The target was the addiction module toxin RelE from unclassified Candidatus Melainabacteria.

Target sequence: MNWQIIDYKFKKEIDNLPVQCKKKYAVFKYISEHSGLKGIGGYPGFKLEQLKGNLKGVYSVRLNIAYRVLFIVNEEKKLIEIYEVSKHEYNQ

Starting minibinder sequence: MTLLELAEELAREMSAEADDIFDLFAEILLDEAAEDGMTPEDLRADYRYLSENARDFERALRRAKRRR

Predicted structure:
């Protein structure tokens, strides 16, 4: 299974993640590369969601309570493109 | 049994495998157990998913390490 993950635009954000989130992102990437969206949805710890409203068609996974990865899926080309890597915690 | 005790048990089972990827998985489970809102059911489900897919993940990790 050969999915391609397009995350080069967010390399700095990914490199600046807390260590626990970097570990979780590494697993996200490996799951995505082997199994695509189906694999991501099979891992309960990601809490995969499809977003609504203005972000319809965008998916979200949790790296931990504070950090999220948003991405877009192209099933035909087996591509996952990172849309956002961001913090949602109140302690900023 | 506390959530931390469960996580430690699952992490030990995961790390009994001799591969680098299983050490990463054990660390993830311990990190998850420290998060607010984590439940034993979710932690066990994560453990099962990771262990069931470990060989596929191991192959990807070994390729990334060799890149040449």
């Amino acid at each position: 299974m050969n999915w391609q993950i397009i995350d080069y635009k967010f390399k700095k954000e990914i490199d600046n993640l807390p260590v626990q989130c970097k570990k979780k992102y590494a697993v996200f990437k490996y799951i995505s590369e082997h199994s695509g969206l189906k694999g991501i949805g099979g891992y309960p710890g990601f809490k995969l969601e499809q977003l609504k409203g203005n972000l319809k068609g965008v998916y979200s996974v949790r790296l931990n309570i504070a950090y999220r990865v948003l991405f877009i899926v192209n099933e035909e080309k087996k591509l996952i493109e990172i849309y956002e890597v961001s913090k949602h915690e109140y302690n900023q | 049994m506390t959530l931390l005790e469960l996580a430690e048990e699952l992490a030990r089972e995961m790390s009994a495998e001799a591969d680098d990827i299983f050490d990463l998985f054990a660390e993830i489970l311990l990190d998850e157990a420290a998060e607010d809102g984590m439940t034993p059911e979710d932690l066990r489900a994560d453990y099962r998913y990771l262990s069931e897919n470990a060989r596929d993940f191991e192959r990807a990790l070994r390729r990334a390490k060799r890149r040449r």

Every structure and binding outcome described here was computed rather than measured.

The first mutant, D46N, changed a binder aspartate that lay against the target's Tyr43 and hydrogen-bonded to its Gly45 backbone. In this variant, the predicted bond with the target was weaker than in the starting design, which remained the current lead. No reliable pose emerged. Neutral asparagine may have made a poorer partner for that backbone than a carboxylate.

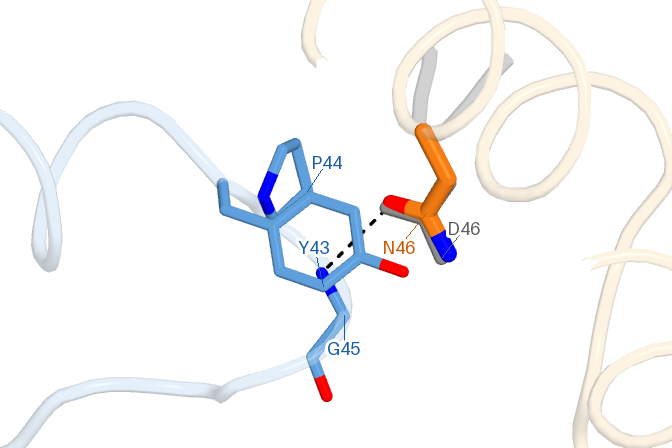
D46N, with the old side chain in gray, the new one in orange, and target Tyr43, Pro44 and Gly45 in blue. These views use one predicted model apiece and draw its polar contacts as dashes; some don't hold up in repeat predictions, and the text doesn't count them.

E32Y/F57R replaced Glu32, which formed a salt bridge with target Lys24 and a hydrogen bond with Tyr43, and Phe57, which rested on target Tyr30 and Ile31. This binder was predicted to stick worse than the current lead and could not be placed with confidence. Losing either the charge pair or the aromatic packing could have been responsible.

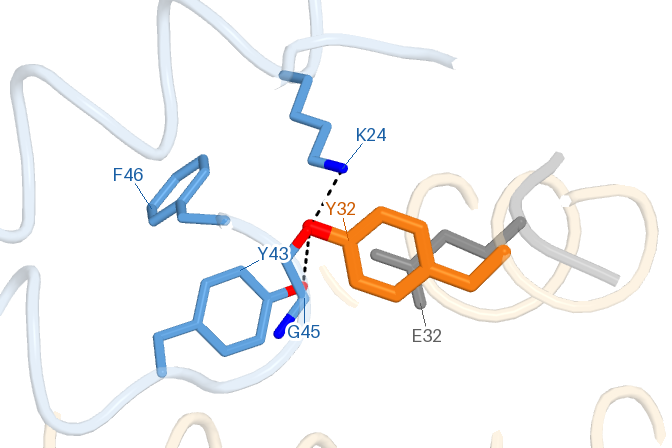
E32Y beside target Lys24, Tyr43, Gly45 and Phe46.

E35D shortened a binder loop residue that touched target Asn64. Predicted binding improved, and the mutant became the current lead. Asp35 formed a salt bridge with target Arg62 and met Ile65, while binder Met38 gained contact with target Gly45 and Lys47. Contacts with target Gln20 and Gly39 were lost. The shorter acid probably let the loop settle more snugly.

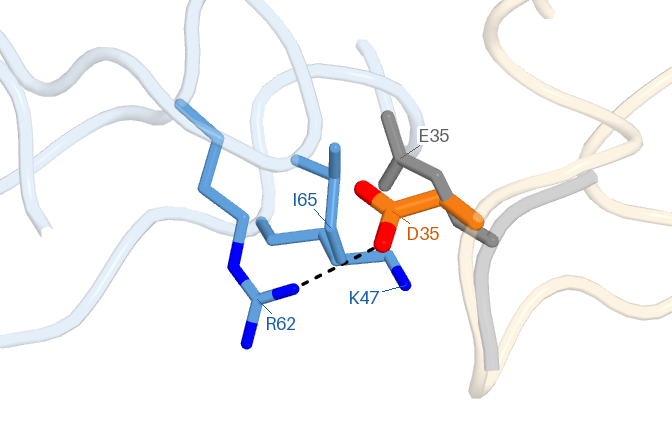
E35D with target Lys47, Arg62 and Ile65, the old binder overlaid on the new pose.

Y49K/F57W altered Tyr49, which lay on target Ile31 and Tyr43, and Phe57, by then against target Ala26, Val27 and Tyr30. The modelled bond was far weaker than in the current lead, with no dependable pose. A charge on a largely nonpolar patch, an oversized ring, or both may have spoiled the fit.

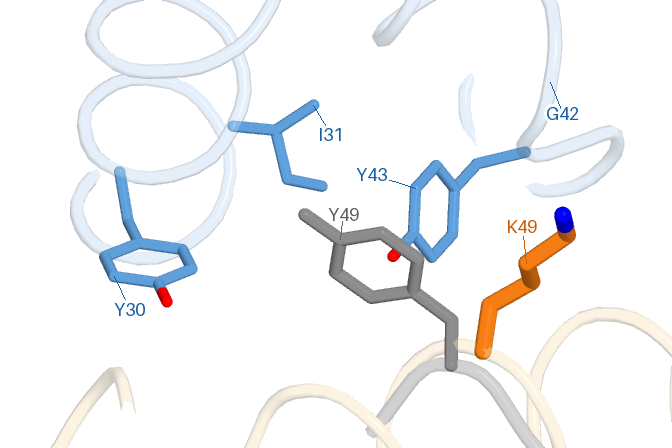
Y49K among target Tyr30, Ile31, Gly42 and Tyr43.

D46N was tried again, now alongside Asp35, with binder Asp46 still contacting target Tyr43 and the Gly45 backbone. The mutant was expected to stick worse than the current lead. Its placement was again uncertain, consistent with a need for the charged group.

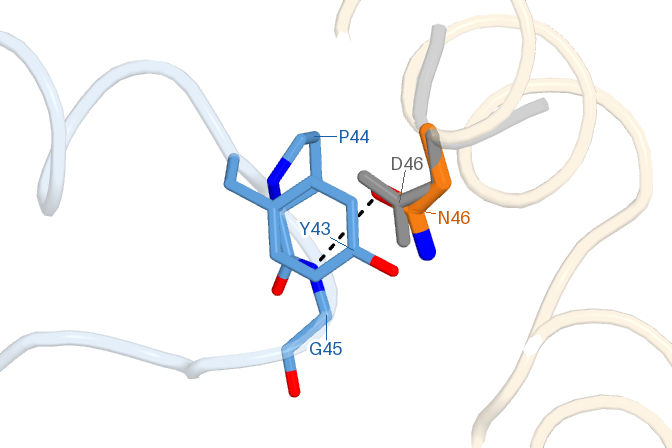
D46N near target Tyr43, Pro44 and Gly45.

I28V trimmed a binder side chain that sat against target Lys24 and Val27. Computed binding held roughly steady, and the current lead was kept. Val28 reached both residues and target Lys23 too, though the binder loop lost its Arg62 salt bridge and Met38 its contacts. Valine apparently supplied enough nonpolar surface.

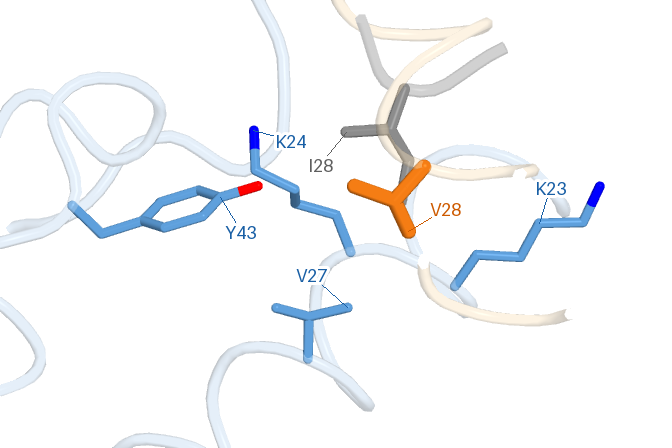
I28V facing target Lys23, Lys24, Val27 and Tyr43.

L50E/F57H replaced Leu50, which leaned on target Tyr43, and Phe57, which covered target Ala26, Val27 and Tyr30. The predicted association was far weaker than in the current lead, and no convincing complex formed. Both replacements made hydrophobic contact residues more polar, a plausible cause, but their effects could not be separated.

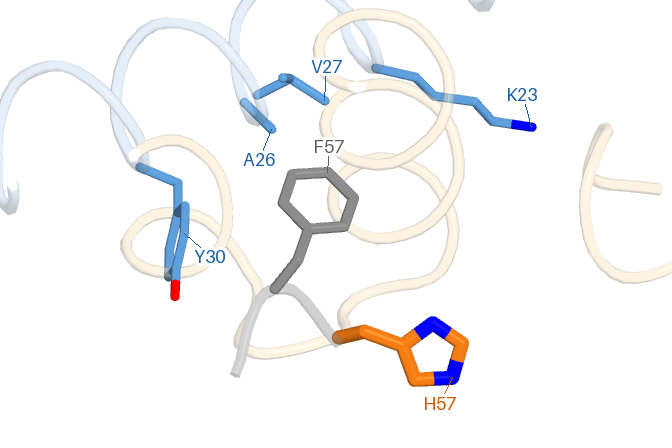
F57H overlaid on the earlier pose, with target Lys23, Ala26, Val27 and Tyr30.

N53Q lengthened a binder residue that only grazed target Tyr30. The binder bearing it was predicted to hold on far worse than the current lead and had no trustworthy pose. So faint an original contact did not explain so large a loss.

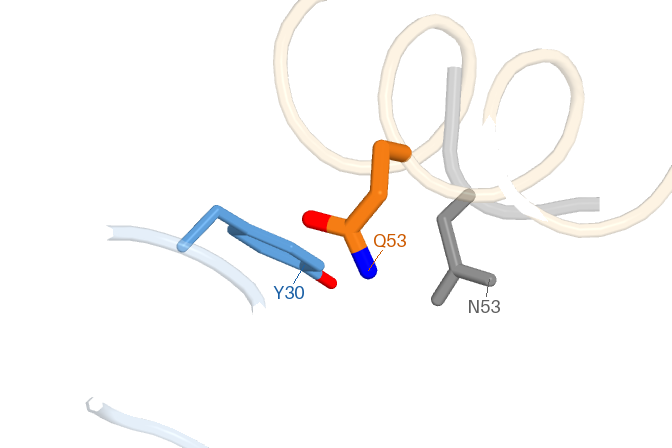
N53Q overlaid on the earlier pose, next to target Tyr30.

L24F put a ring in place of a binder leucine that touched target Lys23. Modelled binding improved over the current lead, and the replacement was carried forward. Phe24 had the same partner, so the contacts offered little explanation, although a broader ring may have covered the lysine's aliphatic stem better.

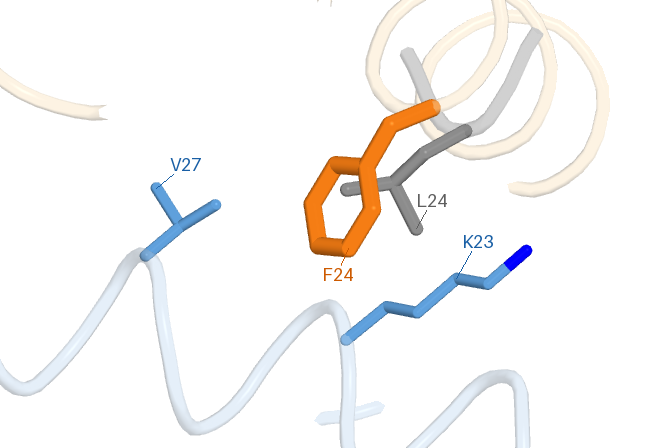
L24F alongside target Lys23 and Val27.

A60R/L61Y changed Ala60, which lay against target Tyr30, and Leu61, which just brushed target Ala26. The predicted bond was stronger than in the current lead, and both replacements were adopted. Arg60 contacted target Tyr30, hydrogen-bonded to His34 and formed a salt bridge with Glu33. Binder Tyr61 settled on target Ala26, and binder Asp56 gained hydrogen bonds to target Tyr30 and His34. This polar network probably helped, though neither replacement was tested alone.

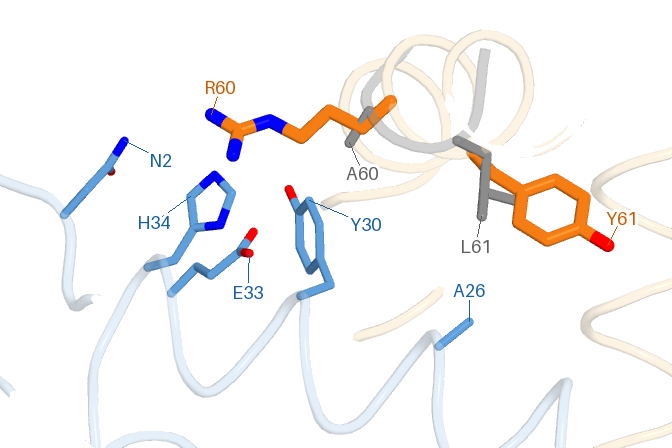
A60R/L61Y with target Asn2, Ala26, Tyr30, Glu33 and His34.

D42Y/D46F exchanged two binder acids for aromatics. Asp42 had touched target Pro44, and Asp46 had held target Tyr43 and the Gly45 backbone. The mutant was computed to stick far worse than the current lead, without a well-defined pose. Phenylalanine could not make the backbone hydrogen bond, and either ring may have crowded the target loop.

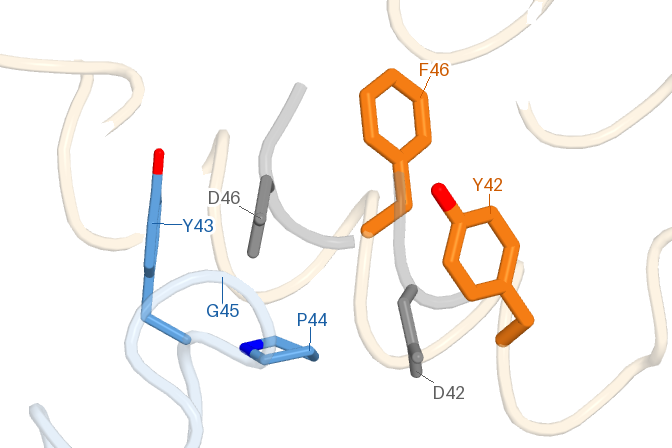
D42Y/D46F overlaid on the earlier pose, with target Tyr43, Pro44 and Gly45.

D36R reversed the charge of a binder loop residue that made a backbone hydrogen bond to target Lys47 and a salt bridge with Arg62. Predicted binding deteriorated sharply versus the current lead, leaving the arrangement unresolved. Those two basic target residues likely repelled the arginine.

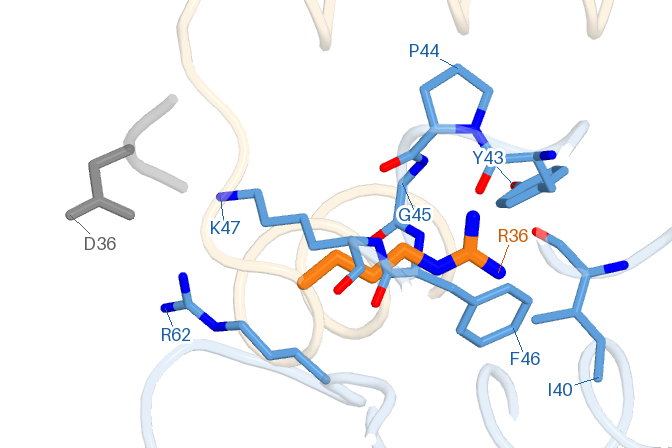
D36R overlaid on the earlier pose, with target residues including Lys47 and Arg62.

I28L moved the branch point of binder Ile28, which at this stage touched target Lys23. The modelled bond was about as strong as in the current lead, so the replacement was not kept. Leu28 met target Lys24 and Val27 instead, suggesting that the site tolerated several aliphatic shapes.

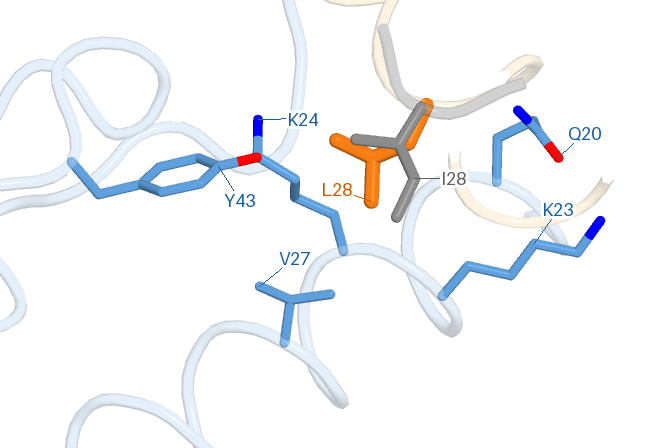
I28L amid target Gln20, Lys23, Lys24, Val27 and Tyr43.

D46I placed a nonpolar side chain where binder Asp46 met target Tyr43 and the Gly45 backbone. This binder was expected to stick far worse than the current lead and could not be positioned reliably. Unlike asparagine, isoleucine offered no side-chain hydrogen bonding at all, perhaps explaining the heavier penalty.

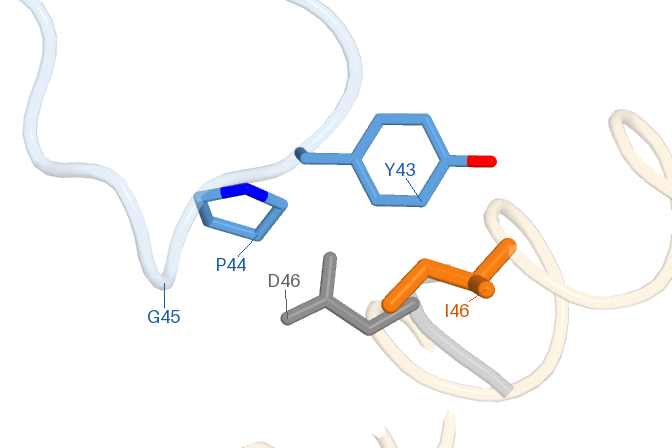
D46I beside target Tyr43, Pro44 and Gly45.

I28V/D56A/Y61H replaced Ile28, which touched target Lys23; Asp56, which hydrogen-bonded to target Tyr30 and His34; and Tyr61, which rested on target Ala26. Predicted binding improved, making this the current lead. Val28 met target Val27, Ala56 lay against target His34, and His61 both contacted and hydrogen-bonded to target Tyr30. Binder Phe25 gained packing on target Val27 and Tyr30, and binder Asp31 paired with target Lys23, while the binder's Tyr49, Leu50 and Asn53 lost some contact. His61 may have taken over from Asp56 as a partner for Tyr30. I28V had been about neutral earlier, but no single replacement could be credited.

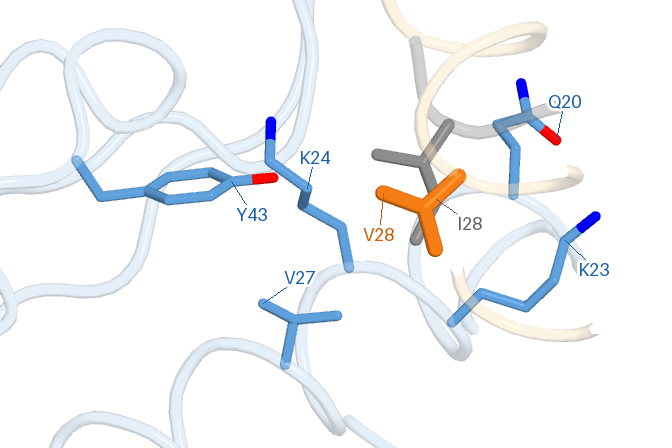
I28V with target Gln20, Lys23, Lys24, Val27 and Tyr43.

D35E/L50A lengthened Asp35, which touched target Asn64 and Ile65 and hydrogen-bonded to the latter's backbone, and cut back Leu50, which lay on target Tyr43. The computed bond was far weaker than in the current lead, and no credible pose was found. Undoing the earlier gain at position 35 probably hurt, and losing the leucine's packing may have added to it.

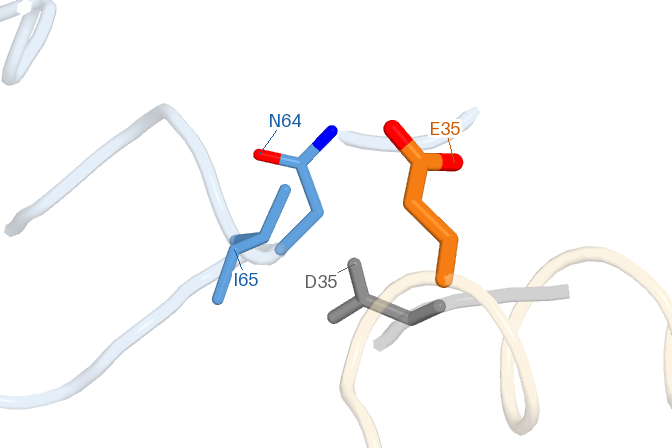
D35E overlaid on the earlier pose, near target Asn64 and Ile65.

E27D/A45G shortened Glu27, which formed a salt bridge with target Lys23, and Ala45, which sat against target Pro44. The binder bearing both was predicted to stick better than the current lead and succeeded it. Each new residue only skimmed the old partner, and binder Glu32 lost its packing against target Tyr43, so the contacts did not explain the gain.

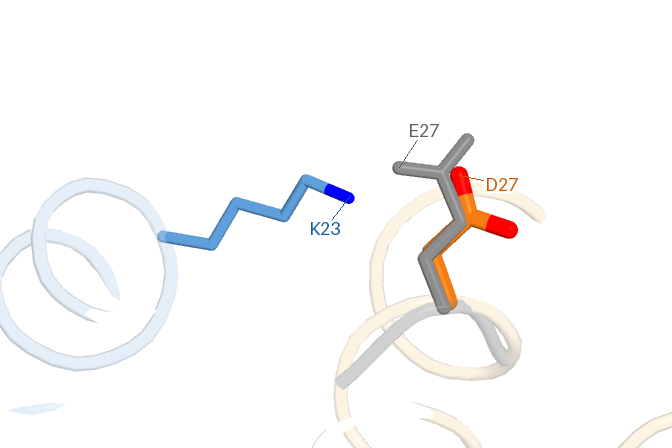
E27D next to target Lys23.

That mutant was the best design overall, carrying L24F/E27D/I28V/E35D/A45G/D56A/A60R/L61H relative to the start. Its predicted binding was far better than the starting design's, and its interface was modelled with confidence.

Final sequence: MTLLELAEELAREMSAEADDIFDFFADVLLDEAADDGMTPEDLRGDYRYLSENARAFERRHRRAKRRR

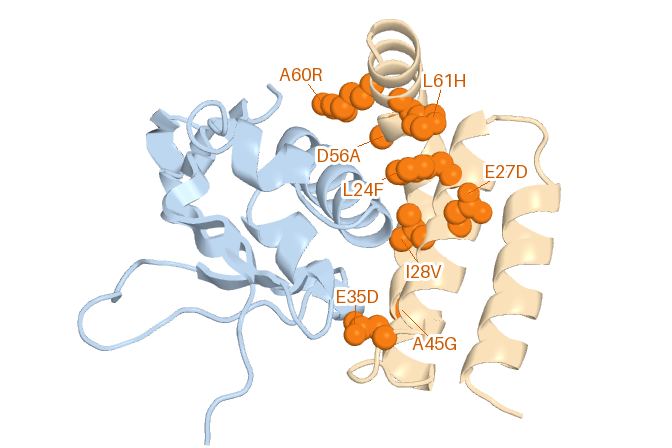
The final complex, with the target in pale blue, the binder in pale orange and side chains that differ from the start as orange spheres.

Overall, the predictions favored a nonpolar binder face over the target helix spanning Lys23 to Ile31, with aromatic rings at binder positions 24, 25 and 57 and an aliphatic residue at 28, where valine, isoleucine and leucine fared similarly. Binder Tyr49 and Leu50 extended that face onto target Tyr43. Around it, binder Asp31 and Glu32 paired with target Lys23 and Lys24, Asp42 with target Lys47, and Arg60 with target Glu33, while His61 hydrogen-bonded to target Tyr30.

The clearest predicted preferences were for aspartate at binder positions 35 and 46, where short acids reached the target backbone at Ile65 and Gly45, and for phenylalanine over leucine at 24. The models argued against removing the charge at 46, putting arginine at 36 or lengthening Asn53 to glutamine. They also disfavored charged residues at 49, 50 and 57, although that evidence came only from double mutants.